# Editing a minibinder against a Micromonospora NUDIX protein

The target is a NUDIX domain-containing protein from an unclassified Micromonospora.

Target sequence: MTRVRAAAGVLLRDQTGRVLLVHPVYKDVWEVPGATVEPDESPADACTREIREELGLSIPAGALLCVDWVPASPPWDGGLMFVFDGGVLTADQIAAMRLCPDELDGFQFVEPGRLDEVLIPDWLGGSP

Starting binder: MRLVDVEVTEVDRDGNYVTVNLTFEDSNGNLYTVEVTIIFDPDDDDEPVVVMNRRHPRLFIIIVALLSSSLPDVIEDLRRLLR

Computed backbone of the complex, before any changes:
Amino acid sequence: MTRVRAAAGVLLRDQTGRVLLVHPVYKDVWEVPGATVEPDESPADACTREIREELGLSIPAGALLCVDWVPASPPWDGGLMFVFDGGVLTADQIAAMRLCPDELDGFQFVEPGRLDEVLIPDWLGGSP
Amino acid sequence: MRLVDVEVTEVDRDGNYVTVNLTFEDSNGNLYTVEVTIIFDPDDDDEPVVVMNRRHPRLFIIIVALLSSSLPDVIEDLRRLLR
């Protein structure tokens, strides 16, 4: 029986359409909120759990938007990434957001057209 | 990042999907071409699902965010190929 890892991420937006990115304490990159799928848990359930645990919000996972094979890149062993729509956060939800300090040290909302400037920055390791 | 080219490489009406090469231009003028398969719900009840094999981590997030929120006309044009 072949086994692969699975992770679930969520696309959350503010009311102007900007995308929520978070900054994990254990690595120097920005990413969407996400978690490894645990045993006996669907990717959608993992998404809902992550929103609650790491952001302090009760938002169910919405529609599945993407499935991608993500090759190994330590500390990630590689596997399948499922990305769900989390919908649009209200100002009250954003104000109520509580980052889990053991996991995240920051967040920002970024215009979709500028996501490359944050997710693939020129300063990563000095690569051209 | 903005979409600058769409090249349809496969249309499969039985599977209700299209495969396309999308070319994006980043803020520095670099071009990225990625092949994605977009699987549509035959009843239009659910959002389409994007399936991709990418070279750069996190690029799929950019592509999904752009396609699902900023480029609805592109998605609708591709859906029409299945009708």

Every structure and binding outcome here is computed rather than measured.

## Round 1

Problem: A binder carrying p.Glu47Asp, p.Pro48Val and p.Ser68Gly is predicted to bind about as well as the starting design, our first incumbent. True or false?

Solution: False; predicted binding is far worse. Binder Glu47 originally rests against target Ala63 and Leu65, while Pro48 and Ser68 only graze the target. The variant has no reliable placement, so no single edit can be blamed.

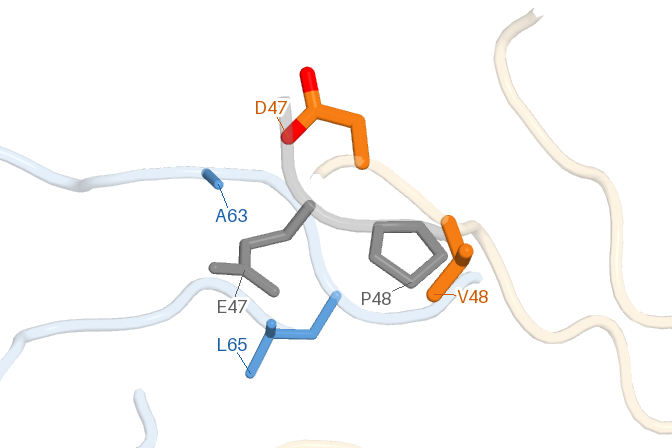
Edits p.Glu47Asp and p.Pro48Val beside target Ala63 and Leu65, with old side chains gray, new ones orange and target residues blue. In every panel, a dashed line is a polar contact in that particular model; a bond that most other predictions lack is treated as absent in the text.

## Round 2

Problem: Do p.Met1Leu, p.Asp26Asn and p.Met52Arg improve the binder?

Solution: It appears not; predicted binding worsens greatly. In the incumbent, Met1 hydrogen-bonds to target Gly113 and Asp116, Asp26 sits near the like-charged Asp116, and Met52 touches target Asp68. Two edits seem electrostatically sensible, but no dependable complex emerges to explain the loss.

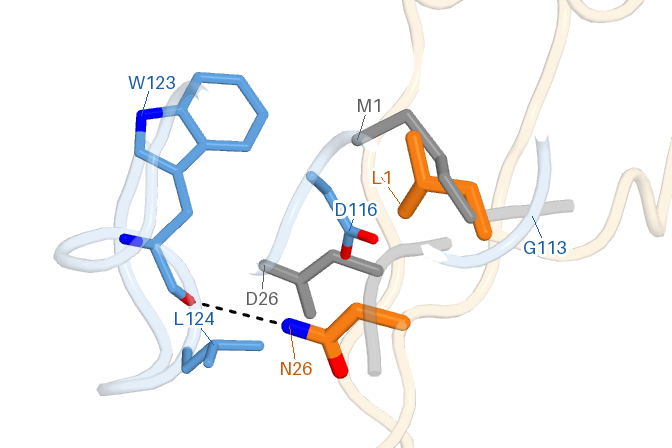
Edits p.Met1Leu and p.Asp26Asn with target Gly113, Asp116 and Trp123.

## Round 3

Problem: Are p.Glu47Leu, p.Met52Lys and p.Arg58Tyr together deleterious to binding?

Solution: Yes, they are predicted to be. Binder Lys52 adds a salt bridge to target Asp68, Leu47 loses target Ala63, and Tyr58 trades target Leu119 for Ile120 and Trp123. A new charge pair evidently guarantees nothing.

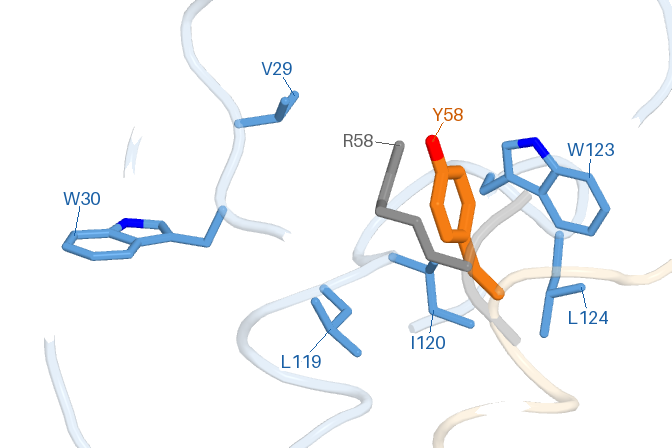
Edit p.Arg58Tyr with target Leu119, Ile120 and Trp123.

## Round 4

Problem: Suppose p.Arg54Asn is introduced. What happens to binding?

Solution: It is predicted to improve, making this the incumbent. Binder loop residue 54 exchanges its salt bridge with target Asp68 for hydrogen bonds, one through its backbone. A short, neutral amide may fit here better than a long, flexible cation.

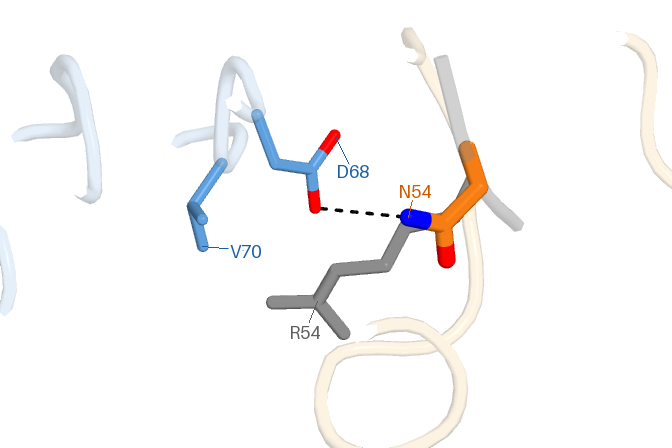
Edit p.Arg54Asn with target Asp68 and Val70.

## Round 5

Problem: Is there any binding penalty from p.Met52Pro, p.Asn54Arg and p.Ser69Leu?

Solution: Yes, a penalty is predicted. Binder Pro52 loses methionine's backbone hydrogen bonds to target Val67 and Trp69, while helix residue Leu69 settles against target Arg13 and Pro112. Restored Arg54 makes no lasting contact, forfeiting the bonds to target Asp68.

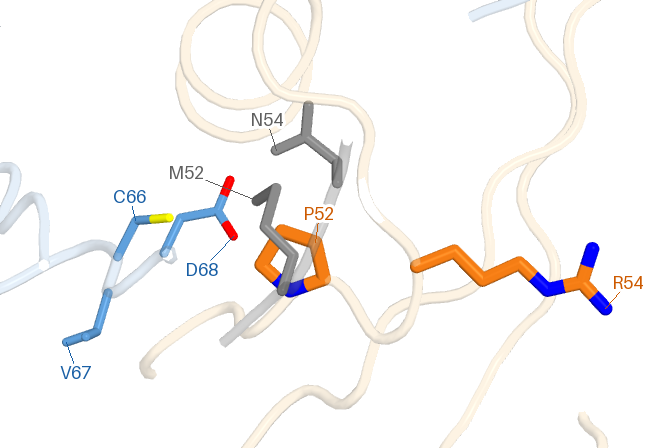
Edits p.Met52Pro and p.Asn54Arg with target Cys66, Val67 and Asp68.

## Round 6

Problem: Does a variant with p.Met52Pro, p.Arg55Pro and p.Ser69Leu bind worse than the incumbent?

Solution: No, it is predicted to bind better and takes over. Binder Pro52 gives up the same backbone bonds but meets target Cys66 and Asp68, and Leu69 again reaches target Arg13 and Pro112. Position 55 has no persistent contact before or after. The difference from round 5 may come from keeping Asn54, although its backbone bond disappears, or from Pro55 stiffening the loop.

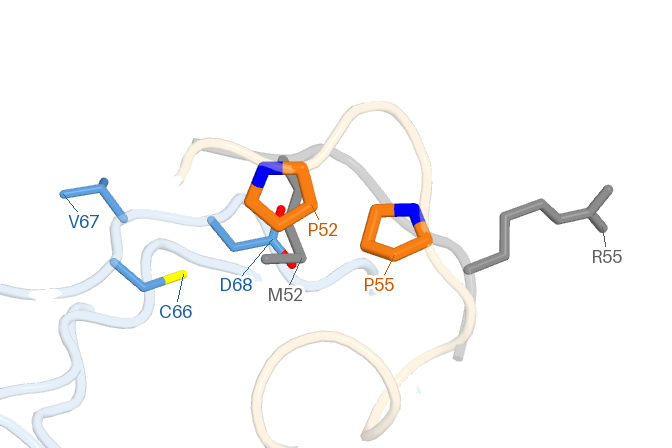
Edits p.Met52Pro and p.Arg55Pro with target Cys66, Val67 and Asp68.

## Round 7

Problem: The p.Leu66Lys variant and the incumbent bind about equally. True or false?

Solution: False; predicted binding is far worse. Binder helix residue Leu66 lies against target Pro112, whereas lysine only skims Pro112 and Gly113, and contacts with target Val70, Trp123 and Leu124 are lost elsewhere. A charge probably suits this nonpolar spot poorly.

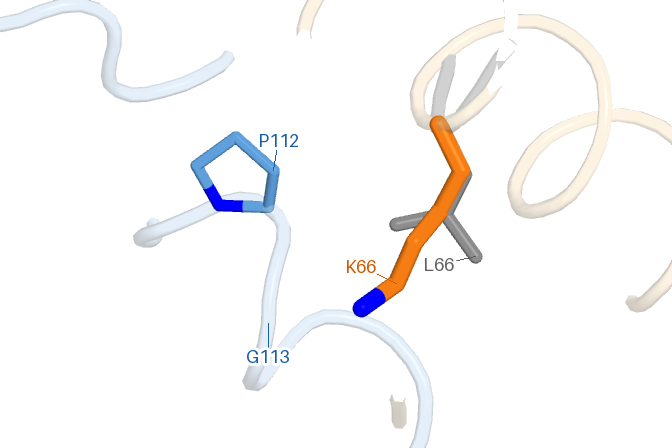
Edit p.Leu66Lys with target Pro112 and Gly113.

## Round 8

Problem: Is the binder improved by p.Leu59Gln?

Solution: It appears so in the prediction, and the edit is kept. Loop residue 59 moves from target Trp123 to Leu119 as the binder repositions. Binder Asp26 and Ser27 engage target Asp116, while other contacts with Trp123 lapse. The gain may owe more to this reseating than to the amide itself.

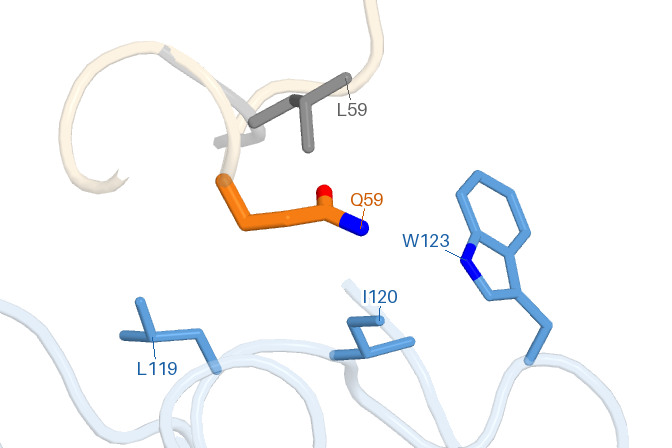
Edit p.Leu59Gln with target Leu119, Ile120 and Trp123.

## Round 9

Problem: Is the combination of p.Asp26Glu, p.Ser27Thr and p.Leu66Val deleterious?

Solution: Yes, predicted binding weakens. Binder Thr27 adds a hydrogen bond to target Glu117, but Glu26 stops nestling against target Asp116 while keeping its like charge nearby. Shorter Val66 loses leucine's hold on target Leu11 and Val19. Either loss could outweigh the new bond.

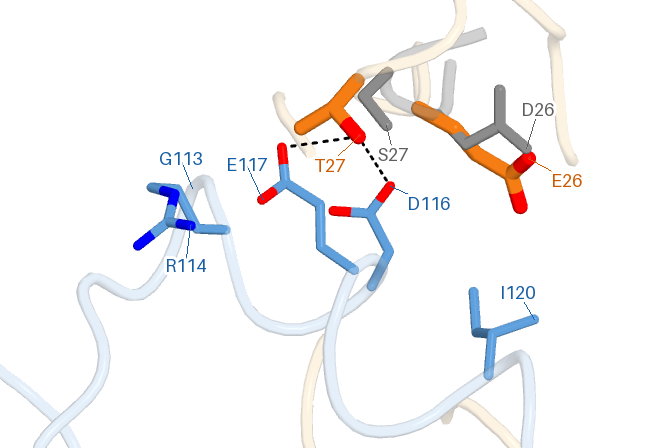
Edits p.Ser27Thr and p.Asp26Glu with target Asp116 and Glu117.

## Round 10

Problem: Suppose p.His56Met is introduced. How does binding respond?

Solution: Little change is predicted, so the incumbent stays. Binder loop residue 56 loses its hydrogen bond to target Asp68, suggesting that bond is dispensable. Elsewhere, binder Ile63 gains target Leu115 while Val49 loses target Cys66.

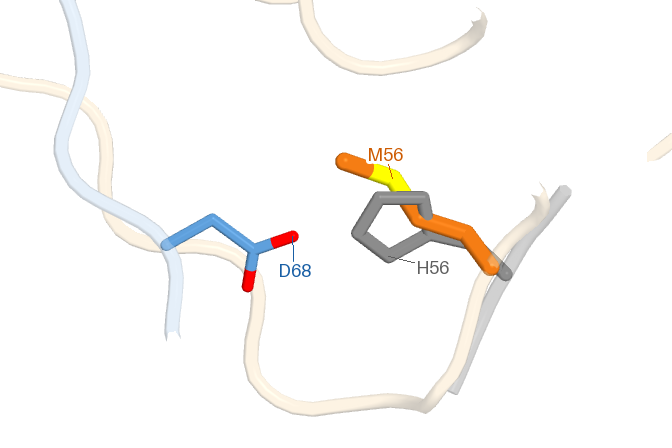
Edit p.His56Met with target Asp68.

## Round 11

Problem: Do p.Met1Phe, p.Arg58Met and p.Ile61Val carry a binding penalty?

Solution: Yes, a predicted one. Binder Phe1 keeps its backbone bonds and adds target Ile120, and Met58 finds target Val70. But shortening helix residue Ile61 sacrifices target Cys66, Met81 and Val83, leaving only Asp68. That lost hydrophobic contact is the likeliest cause, though it is not tested alone.

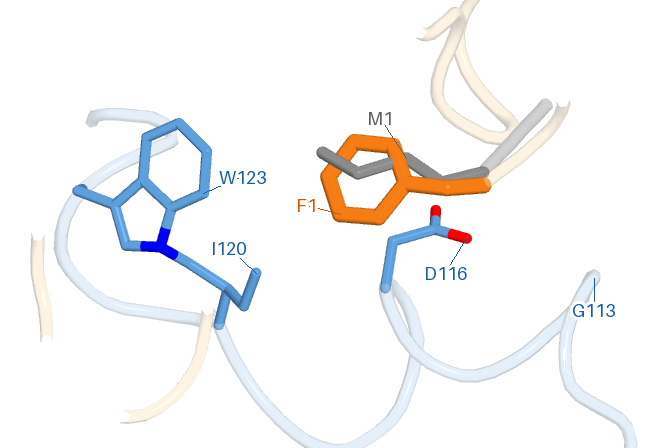
Edit p.Met1Phe with target Gly113, Asp116 and Ile120.

## Round 12

Problem: Is the p.Gln59Tyr variant worse at binding than the incumbent?

Solution: Yes, it is predicted to be far worse. Tyrosine leaves target Leu119 and hardly reaches Ile120. The binder moves, gaining some nonpolar contacts but loosening the hold of Asp26 and Ser27 on target Asp116. The ring may be too bulky for the previous arrangement.

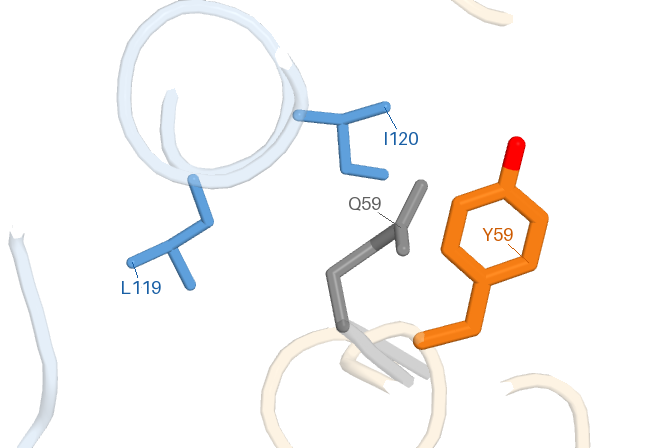
Edit p.Gln59Tyr with target Leu119 and Ile120.

## Round 13

Problem: A variant with p.Arg58His, p.Val64Ala and p.Leu66Val binds about as well as the incumbent. True or false?

Solution: False; predicted binding is worse. Binder His58 and Ala64 only brush the target, and their predecessors offer little more. Val66 keeps target Leu11 but swaps Val19 for Pro112. Both variants containing Val66 fall behind, hinting that leucine's reach matters.

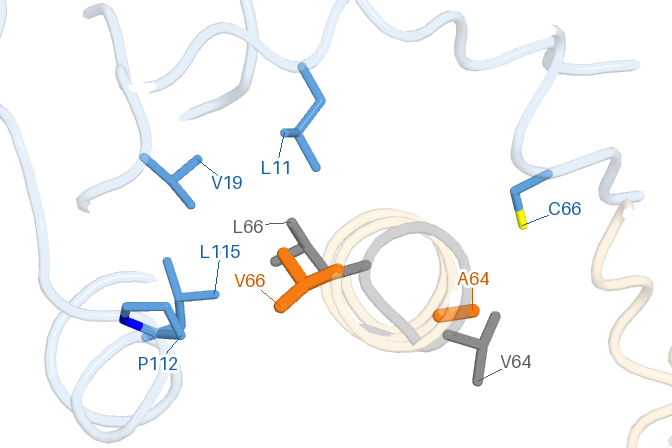
Edits p.Leu66Val and p.Val64Ala with target Leu11, Val19, Cys66 and Pro112.

## Round 14

Problem: Do p.Ser27Thr and p.His56Met improve the binder?

Solution: It appears so; predicted binding strengthens and both are kept. Binder Thr27 retains serine's bonds to target Asp116, adds one to Glu117 and fits closely against both, plausibly helped by its methyl group. Met56 again releases target Asp68. Since p.His56Met alone is neutral, threonine probably supplies the gain.

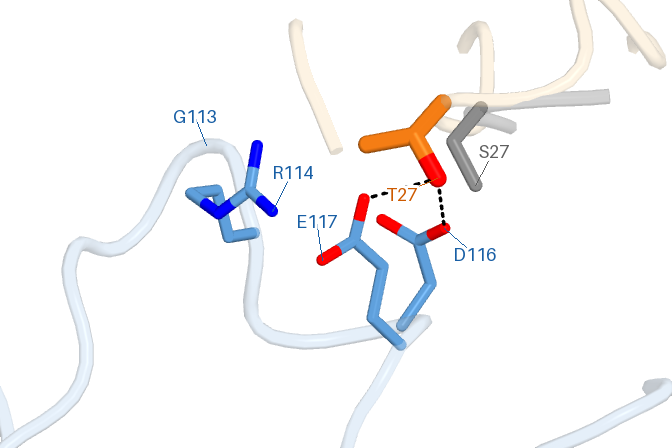
Edit p.Ser27Thr with target Asp116 and Glu117.

## Round 15

Problem: Are p.Glu47Pro and p.Gln59Leu deleterious together?

Solution: No, they are predicted to be neutral, and the incumbent stays. Binder Pro47 removes a like charge near target Asp85 and adds contact with target Ala63. Leu59 trades hydrogen bonds to the backbone of target Trp30 and Leu119 for contact with Leu115 and Asp116, still touching Leu119. Glutamine thus seems replaceable in this setting.

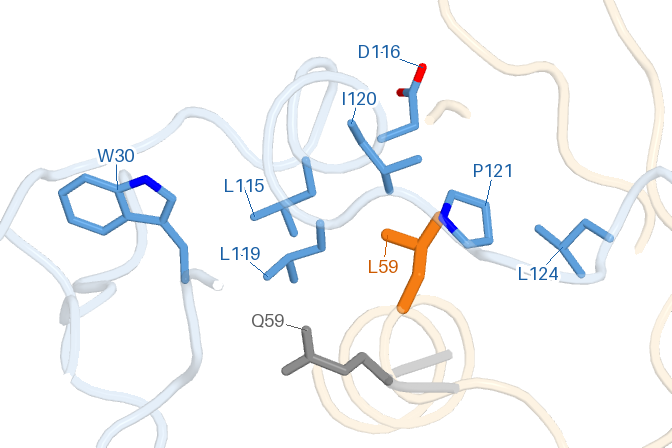
Edit p.Gln59Leu with target Trp30, Leu115, Asp116 and Leu119.

## Round 16

Problem: Suppose p.Glu47Pro and p.Val74Ala are introduced. What happens to binding?

Solution: Little change is predicted, and neither is kept. Binder Pro47 again touches target Ala63 and Leu65, while position 74, in the second helix, makes no sustained contact either way. Removing the charge near target Asp85 apparently buys little.

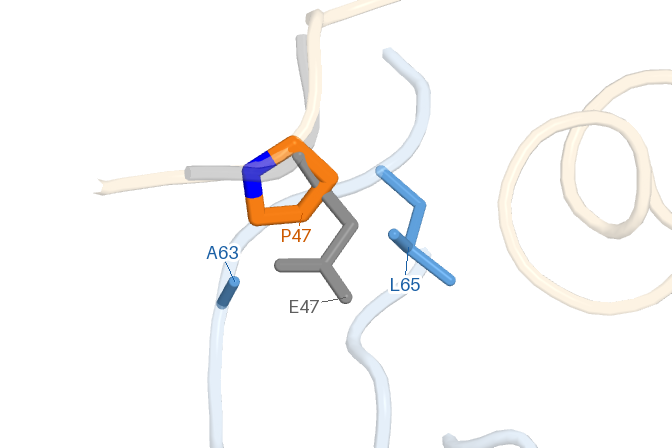
Edit p.Glu47Pro with target Ala63 and Leu65.

## What the predictions favor

The best design comes from round 14 and is predicted to bind far better than the start. It carries p.Ser27Thr, p.Met52Pro, p.Arg54Asn, p.Arg55Pro, p.His56Met, p.Leu59Gln and p.Ser69Leu.

Final binder: MRLVDVEVTEVDRDGNYVTVNLTFEDTNGNLYTVEVTIIFDPDDDDEPVVVPNNPMPRQFIIIVALLSLSLPDVIEDLRRLLR

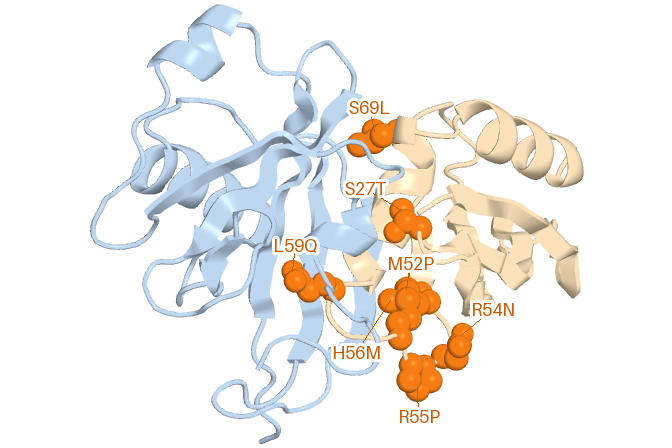
The final complex, with the target pale blue, the binder pale orange and side chains that differ from the start as orange spheres.

The predictions favor a binder strand that pairs, through Val50, with the backbone of target Leu65 and Val67, beside a helix bearing large aliphatic side chains. Binder Ile61 covers target Cys66, Met81 and Val83, Leu66 meets target Leu11 and Val19, and Leu69 reaches target Leu11, Arg13 and Leu65.

Target Asp116 is held by the backbone of binder Met1 and by a small hydroxyl residue at 27, preferably threonine, which also bonds to target Glu117. Near target Asp68, neutral binder residues such as Pro52 and Asn54 fare better than variants offering salt bridges. Binder position 59, beside target Leu119, accepts glutamine or, in the final setting, leucine.

The predictions argue against lysine at binder position 66, tyrosine at 59 and arginine at 54 and, less certainly, against shortening Ile61 or Leu66.